# Tuning a minibinder against a YcgL domain

The starting design was an 86-residue helical minibinder aimed at Ssed_2518, a YcgL domain-containing protein from Gammaproteobacteria.

Target sequence: MICAVYKSRRKVDSYLFVEKRNVFERVPDALMKMFGEPDLVMMLPLMKRDHLGFADINKVKSELAEKGYYLQLPPPKVNLLEQHKLEIGYSRD

Starting design: MSIEEKIKILRKEIKKARKEAKKFSKEDREQFELIADNLIWAIKNGAMPSLKDVRRLFGGFSPKVLKLAVKAYKKAIEKIEELENQ

Predicted complex (target, then binder):
């Protein structure tokens, strides 16, 4: 199975996984409205031997099979200043 | 620029990075190749993930593997953008 990964223009650092490119029929309309226009980021071949470092691969596979989508939200982080520094390259030469 | 040309540029930078990855463990080399394959698949499908996207989606990989893959991808993106701005 090759799933498609999209990112949101409205929800920063949020990714939507779907079973196939451009197949959003199984994604609730309210979620699509909140997510906004999806931008394709990557096509992921979900291989059997897969100890990937992105989202729990077994959870992604099960959610795709059950619901037809998986929504990955940004990790909860209370240190917003530190995240901001990383995004703008605070430690420039 | 065509998808095929973008893939050619990415594969060239991956090849250079693969030489550096020879020092890595077998598991780390397999992780590097998986990231590389996913980046190639992305470009084949008309996507161009940002460096932030790559770090976010592969953030659980070995740090040195992720750093090397990001380095190779960054060089490829810069070359692609340079050629597209001519």
């Amino acid at each position: 199975m090759i799933c498609a990964v999209y990112k949101s223009r409205r929800k920063v650092d949020s990714y939507l996984f779907v079973e196939k490119r451009n197949v959003f029929e199984r994604v609730p309309d309210a979620l699509m409205k909140m997510f906004g226009e999806p931008d394709l980021v990557m096509m992921l071949p979900l291989m059997k031997r897969d100890h990937l470092g992105f989202a729990d691969i077994n959870k992604v596979k099960s959610e795709l099979a059950e619901k037809g989508y998986y929504l990955q939200l940004p990790p909860p982080k209370v240190n917003l200043l530190e995240q901001h520094k990383l995004e703008i390259g605070y430690s420039r030469d | 620029m065509s998808i095929e040309e973008k893939i050619k540029i990415l594969r060239k930078e991956i090849k250079k990075a693969r030489k550096e990855a020879k020092k890595f463990s077998k598991e780390d080399r397999e992780q590097f190749e998986l990231i590389a394959d996913n980046l190639i698949w992305a470009i084949k499908n008309g996507a161009m993930p940002s460096l932030k996207d790559v770090r976010r989606l592969f953030g659980g990989f070995s740090p040195k593997v992720l750093k090397l893959a990001v380095k190779a991808y960054k060089k490829a993106i810069e070359k692609i953008e340079e050629l597209e701005n001519q």

All structures and binding effects here were computed, not measured in a lab.

The binder's second and third helices, and the loop between them, lay across the target's strands. Several binder side chains gathered around target M42, while helix 3 made polar contacts with target K7, D13 and Y15. Each round mutated the best design so far.

## Round 1: K52I/D53E

In helix 3, binder K52 formed a salt bridge with target D13. Binder D53 paired with target K7, hydrogen-bonded to Y15 and touched V41. Carrying K52I/D53E, the modelled complex appeared far less stable than the starting one. No reliable pose emerged, so disruption of those salt bridges is only a plausible cause.

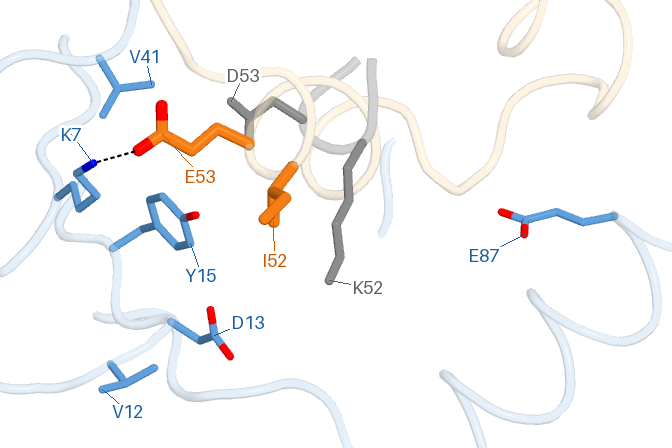
K52I/D53E near target K7, D13 and Y15, with old side chains gray, new ones orange and target residues blue. Here and below, any dashes link polar atoms that lie close in one sampled model; the text counts only contacts that most of the models share.

## Round 2: D53E/F58R

D53E returned with a mutation at binder F58, which rested on target M42 from helix 3. The pair is worth a look because it was predicted to impair binding severely. The binder could not be placed confidently. A charge beside methionine, a longer acid at 53, or both may have been responsible.

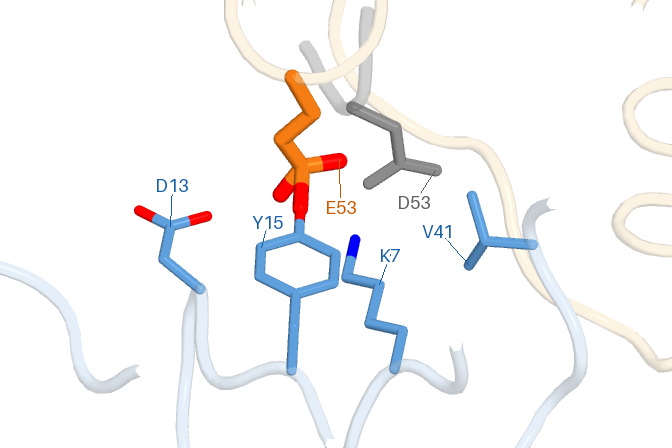
D53E beside target K7, D13, Y15 and V41.

## Round 3: N45I/D53N

Binder N45, in helix 2, touched target M43 and made a backbone hydrogen bond to R21, while binder D53 supplied the charge opposite target K7. Incorporating N45I/D53N was expected to reduce affinity sharply. The pose was uncertain, but asparagine cannot form a salt bridge, which may have mattered at 53.

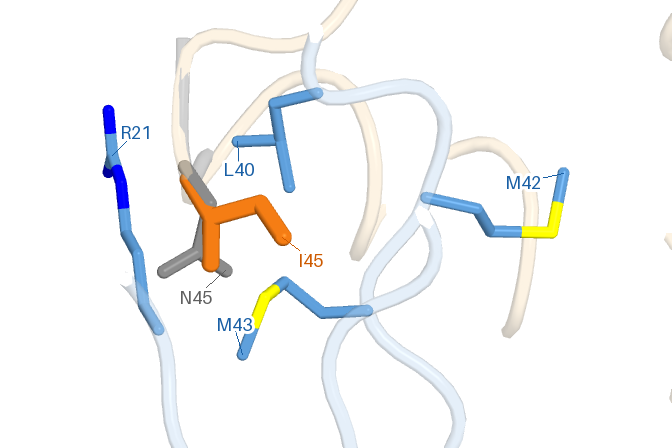
N45I laid onto the earlier design's pose, near target R21 and M43.

## Round 4: E30Q/A42I

In helix 2, binder E30 had no steady partner, and binder A42 sat against target M42. Predicted affinity after E30Q/A42I was reduced. There was no dependable pose to inspect, though isoleucine may have been too bulky for alanine's space.

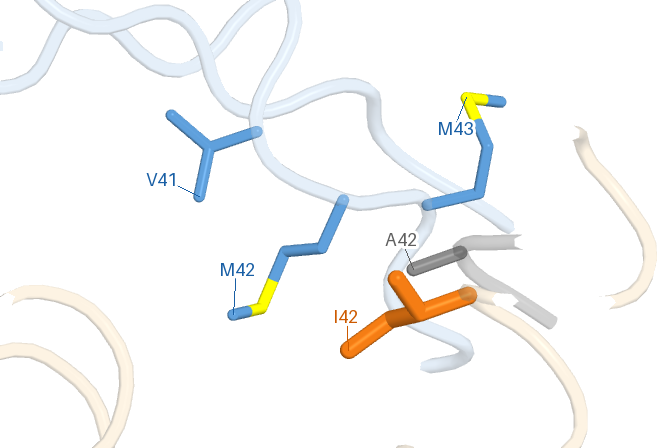
A42I beside target V41, M42 and M43.

## Round 5: K52L/R56K

Binder K52 paired with target D13. Binder R56, a turn along, lay against target D13 and Y15 and hydrogen-bonded to the backbones of D13 and L73. When binding was computed for K52L/R56K, the result was rough parity with the starting design, which stayed in place. The leucine only grazed the target, but the new lysine took over the salt bridge, probably compensating.

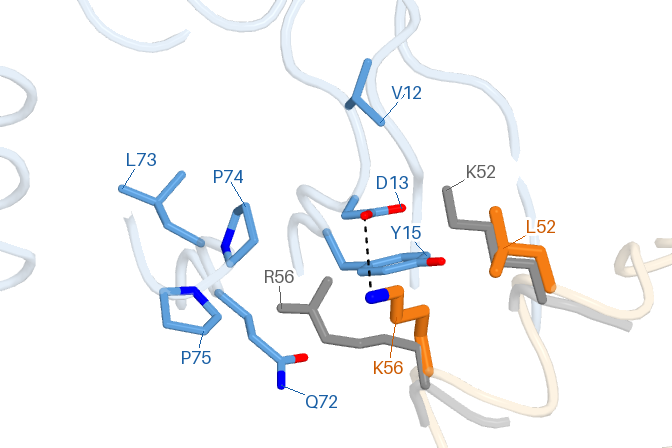
K52L/R56K near target D13, Y15 and L73.

## Round 6: N38I

Binder N38, in helix 2, touched target M42. Carrying N38I, the modelled complex appeared more stable, and this became the best design so far. The isoleucine reached target M42, L44, P45 and F54, a nonpolar patch that likely suited a hydrocarbon better than an amide. Elsewhere, binder L57 gained contact with target F17 and a backbone hydrogen bond with A55.

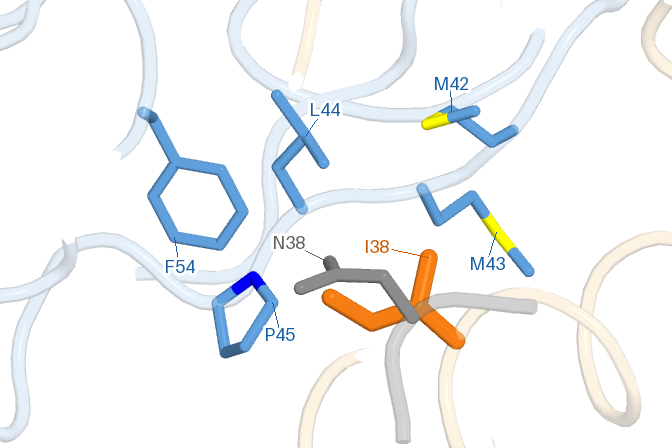
N38I among target M42, L44, P45 and F54.

## Round 7: K52R/R56I

Binder K52 still paired with target D13, while binder R56 touched target Y15 and hydrogen-bonded to Q72 and the D13 backbone. K52R/R56I deserves attention because it improved predicted binding, and both mutations were carried forward. The new arginine kept the salt bridge and leaned on target D13, and the isoleucine covered D13 and Y15. Better packing may have outweighed the lost hydrogen bonds, although binder L57 also gave up its recent gains.

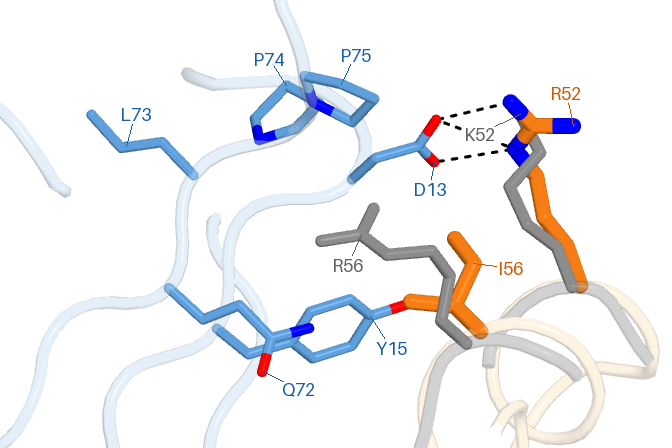
K52R/R56I near target D13, Y15 and Q72.

## Round 8: E27Y/P49I

Binder E27, in helix 2, made no lasting contact, and the loop residue P49 rested on target V41 and M42. Incorporating E27Y/P49I was predicted to reduce affinity. The tyrosine reached target L52 and the isoleucine kept proline's partners, but binder I38, R52 and D53 each lost some packing. Proline's rigidity may have helped position them.

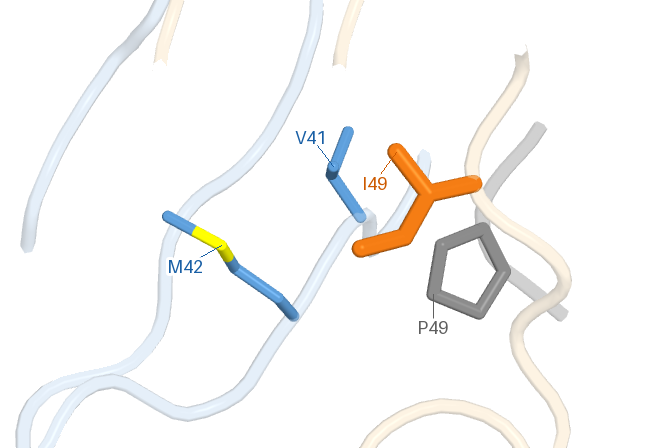
P49I beside target V41 and M42.

## Round 9: P49G/D53L

This round replaced the same proline along with binder D53, the partner of target K7 and Y15. Computed affinity after P49G/D53L was greatly reduced. No convincing pose was found. Glycine could have loosened the loop, and leucine offers neither a charge nor a side-chain hydrogen bond.

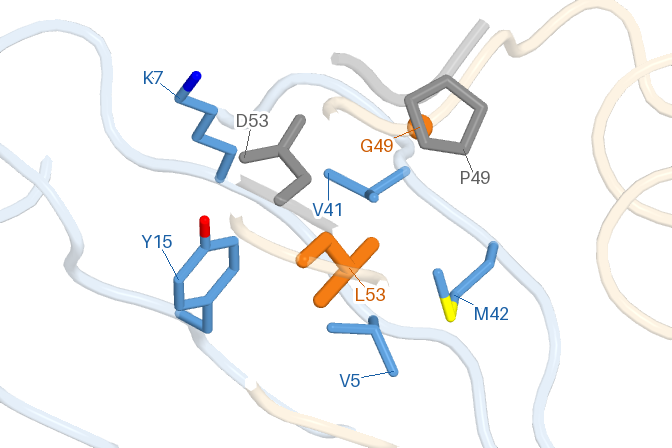
P49G/D53L laid onto the earlier design's pose, near target K7, Y15, V41 and M42.

## Round 10: A47G

Binder A47, also in the loop, nestled against target L40 and V41. Binding was modelled for A47G, and the result was a large loss relative to the best design so far. Glycine only brushed V41, and other binder residues lost contacts with target M42, R21 and V41. Alanine's methyl group probably both filled space and steadied the loop.

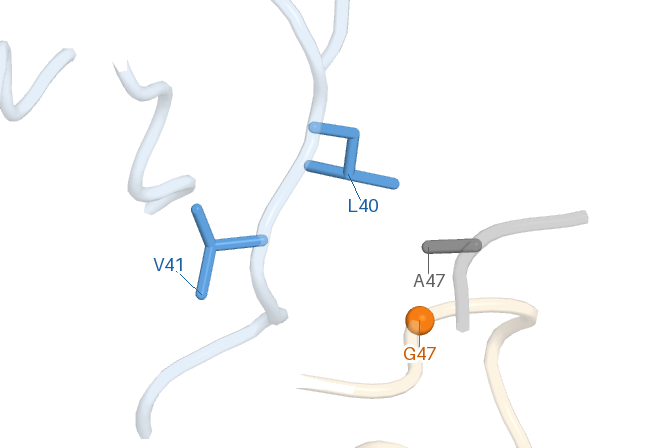
A47G beside target L40 and V41.

## Round 11: L34Y/W41D

In helix 2, binder L34 skimmed target P45 and F54, while binder W41 lay on target I2 and M43. With L34Y/W41D, the predicted complex appeared more stable, and both mutations were kept. The tyrosine packed against target L44, P45, M47 and L52 and hydrogen-bonded to the P45 backbone. The aspartate hardly reached M43. These contacts suggest the tyrosine helped, but neither mutation was tried alone.

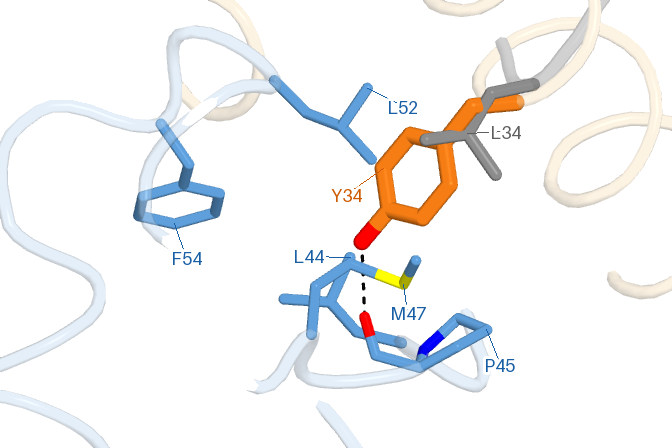
L34Y among target L44, P45, M47 and L52.

## Round 12: N45Q

Binder N45 now lay against target R21 and hydrogen-bonded to it. N45Q is instructive because it scarcely moved predicted binding, and it was not kept. Glutamine retained a hydrogen bond to R21 and touched target M43, apparently an even trade.

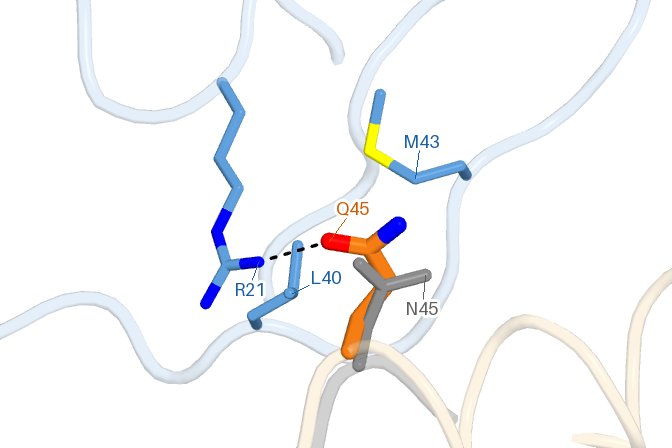
N45Q near target R21, L40 and M43.

## Round 13: D41M/N45V

Binder D41 grazed target M43, and binder N45 engaged target R21. Incorporating D41M/N45V was expected to leave affinity about the same, and neither was retained. Both new side chains met M43, and the backbone hydrogen bond to R21 survived. Packing lost by binder Y34 and R52 may have offset any gain.

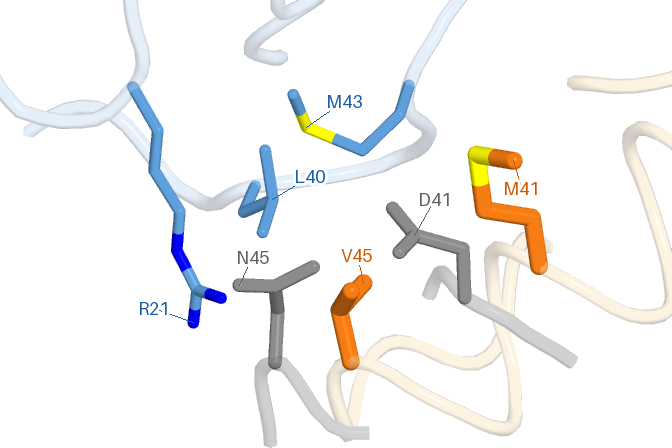
D41M/N45V near target R21, L40 and M43.

## Round 14: R52E/I56V

Binder R52 paired with target D13, and binder I56 covered target D13 and Y15. Predicted affinity after R52E/I56V fell. Glutamate put a negative charge near the negative D13, and the shorter valine held only Y15. Repulsion and thinner packing could both have contributed.

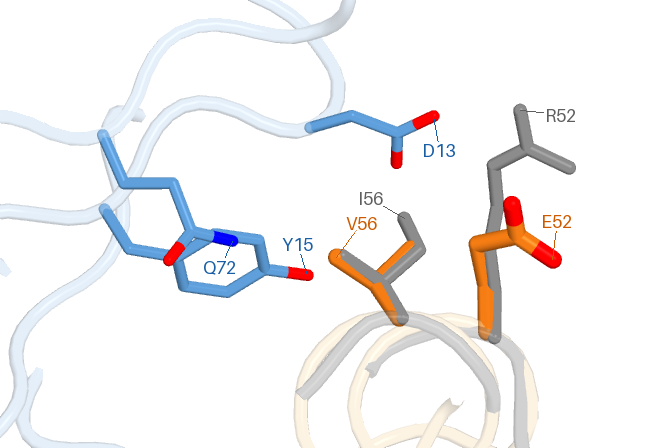
R52E/I56V near target D13, Y15 and Q72.

## Round 15: Q31M/I56Y

Binder Q31, in helix 2, lightly touched target H51, L52 and G53, while binder I56 sat on target D13 and Y15. For Q31M/I56Y, the computed result was a loss of binding. Methionine met target L52 and tyrosine kept isoleucine's partners, but binder R52 stopped packing against D13. The larger ring may have crowded that corner.

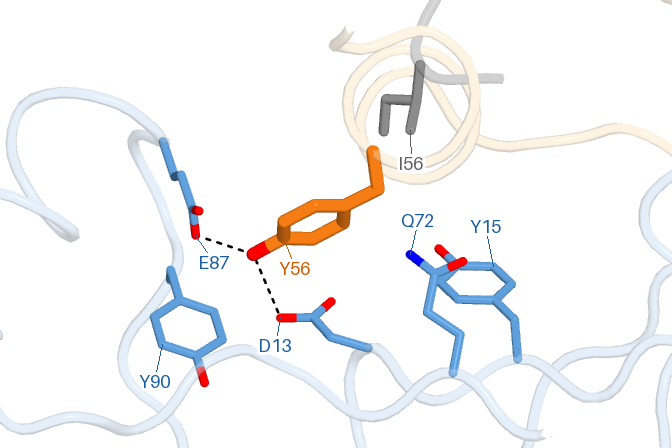
I56Y near target D13, Y15 and Q72.

## Round 16: I38Q/N45W

Binder I38 rested on target M42 and P45, and binder N45 bonded to target R21. Carrying I38Q/N45W, the modelled complex appeared far less stable than that of the best design so far. Glutamine lost M42, while tryptophan touched R21 and M43 without hydrogen bonding. Either the polar group on a nonpolar patch or the missing bonds could explain the drop.

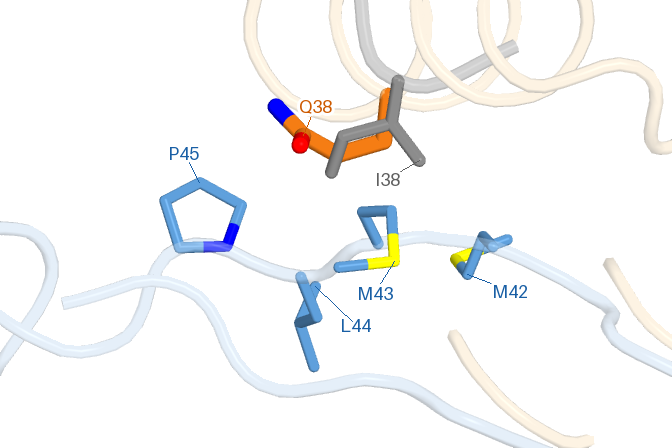
I38Q beside target M42, M43, L44 and P45.

## Round 17: D41E

Binder D41 made only glancing contact with target M43. D41E is worth noting because predicted binding hardly shifted, so aspartate stayed. Glutamate was just as loosely engaged, suggesting that neither acid contributed much.

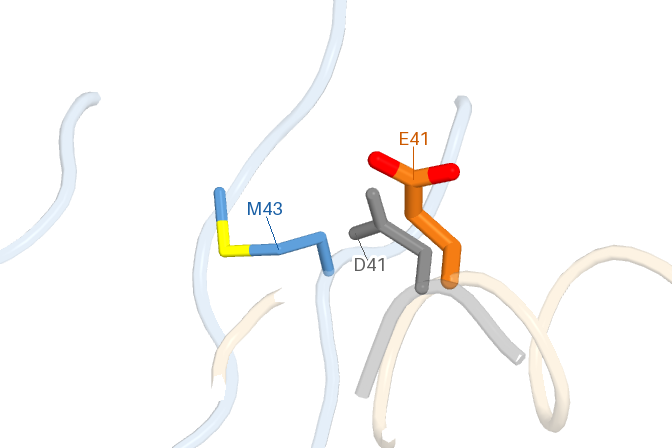
D41E beside target M43.

## Round 18: Q31L

Binder Q31 sat at the fringe of the target loop holding H51, L52 and G53. Incorporating Q31L was not predicted to alter affinity appreciably, and glutamine remained. Leucine settled against target L52, but binder F61 lost its backbone hydrogen bond with target G53, perhaps cancelling the benefit.

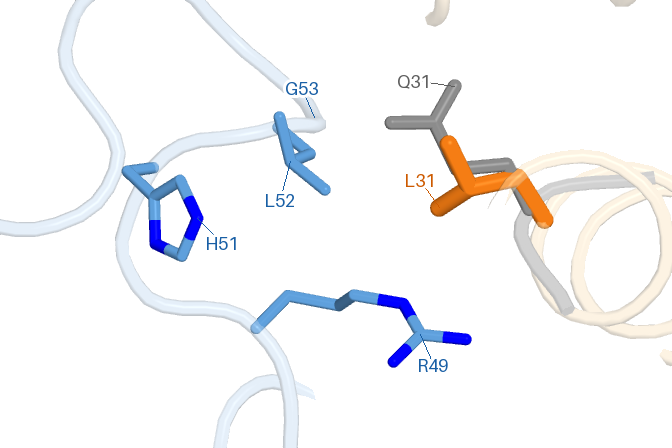
Q31L near target H51, L52 and G53.

## What this target wants from a binder

The best design overall came from round 11 and carried L34Y/N38I/W41D/K52R/R56I. It had a confidently modelled interface and was predicted to bind far better than the start.

Final design: MSIEEKIKILRKEIKKARKEAKKFSKEDREQFEYIADILIDAIKNGAMPSLRDVRILFGGFSPKVLKLAVKAYKKAIEKIEELENQ

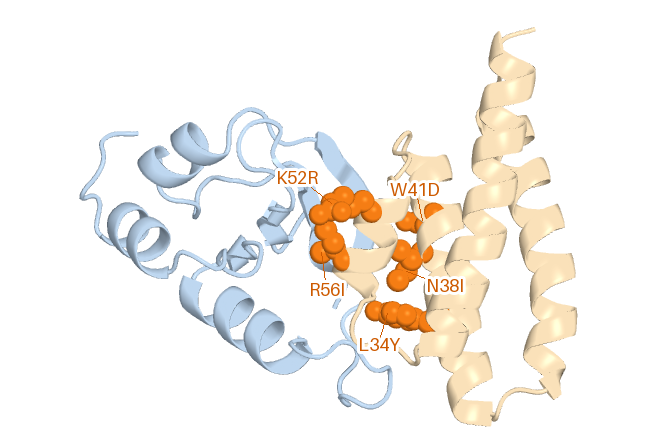
The final complex, with the target pale blue, the binder pale orange and side chains that differ from the start as orange spheres.

The predictions favor nonpolar coverage of the target surface around M42 and P45. Isoleucine at binder position 38 has the cleanest support, and tyrosine at 34 extended that coverage while hydrogen-bonding to the target's backbone. Binder A42, L57 and F58 completed the cluster around M42. In the loop, the predictions favor alanine over glycine at 47 and, less certainly, proline at 49.

Along helix 3, they favor aspartate at 53 facing target K7 and Y15, a positive charge near target D13, and a medium-sized side chain at 56, with binder R52 and I56 the best pairing tried. Every variant that replaced binder D53 fared far worse, though each also carried another mutation. Binder positions 31, 41 and 45 were more tolerant, and the tolerated changes at 45 kept a hydrogen bond to target R21.

The predictions argue against glycine in the loop and, on the evidence of paired mutations, against a negative charge at binder position 52, bulk at 42, an aromatic ring at 56, and polar or charged side chains at 38 and 58.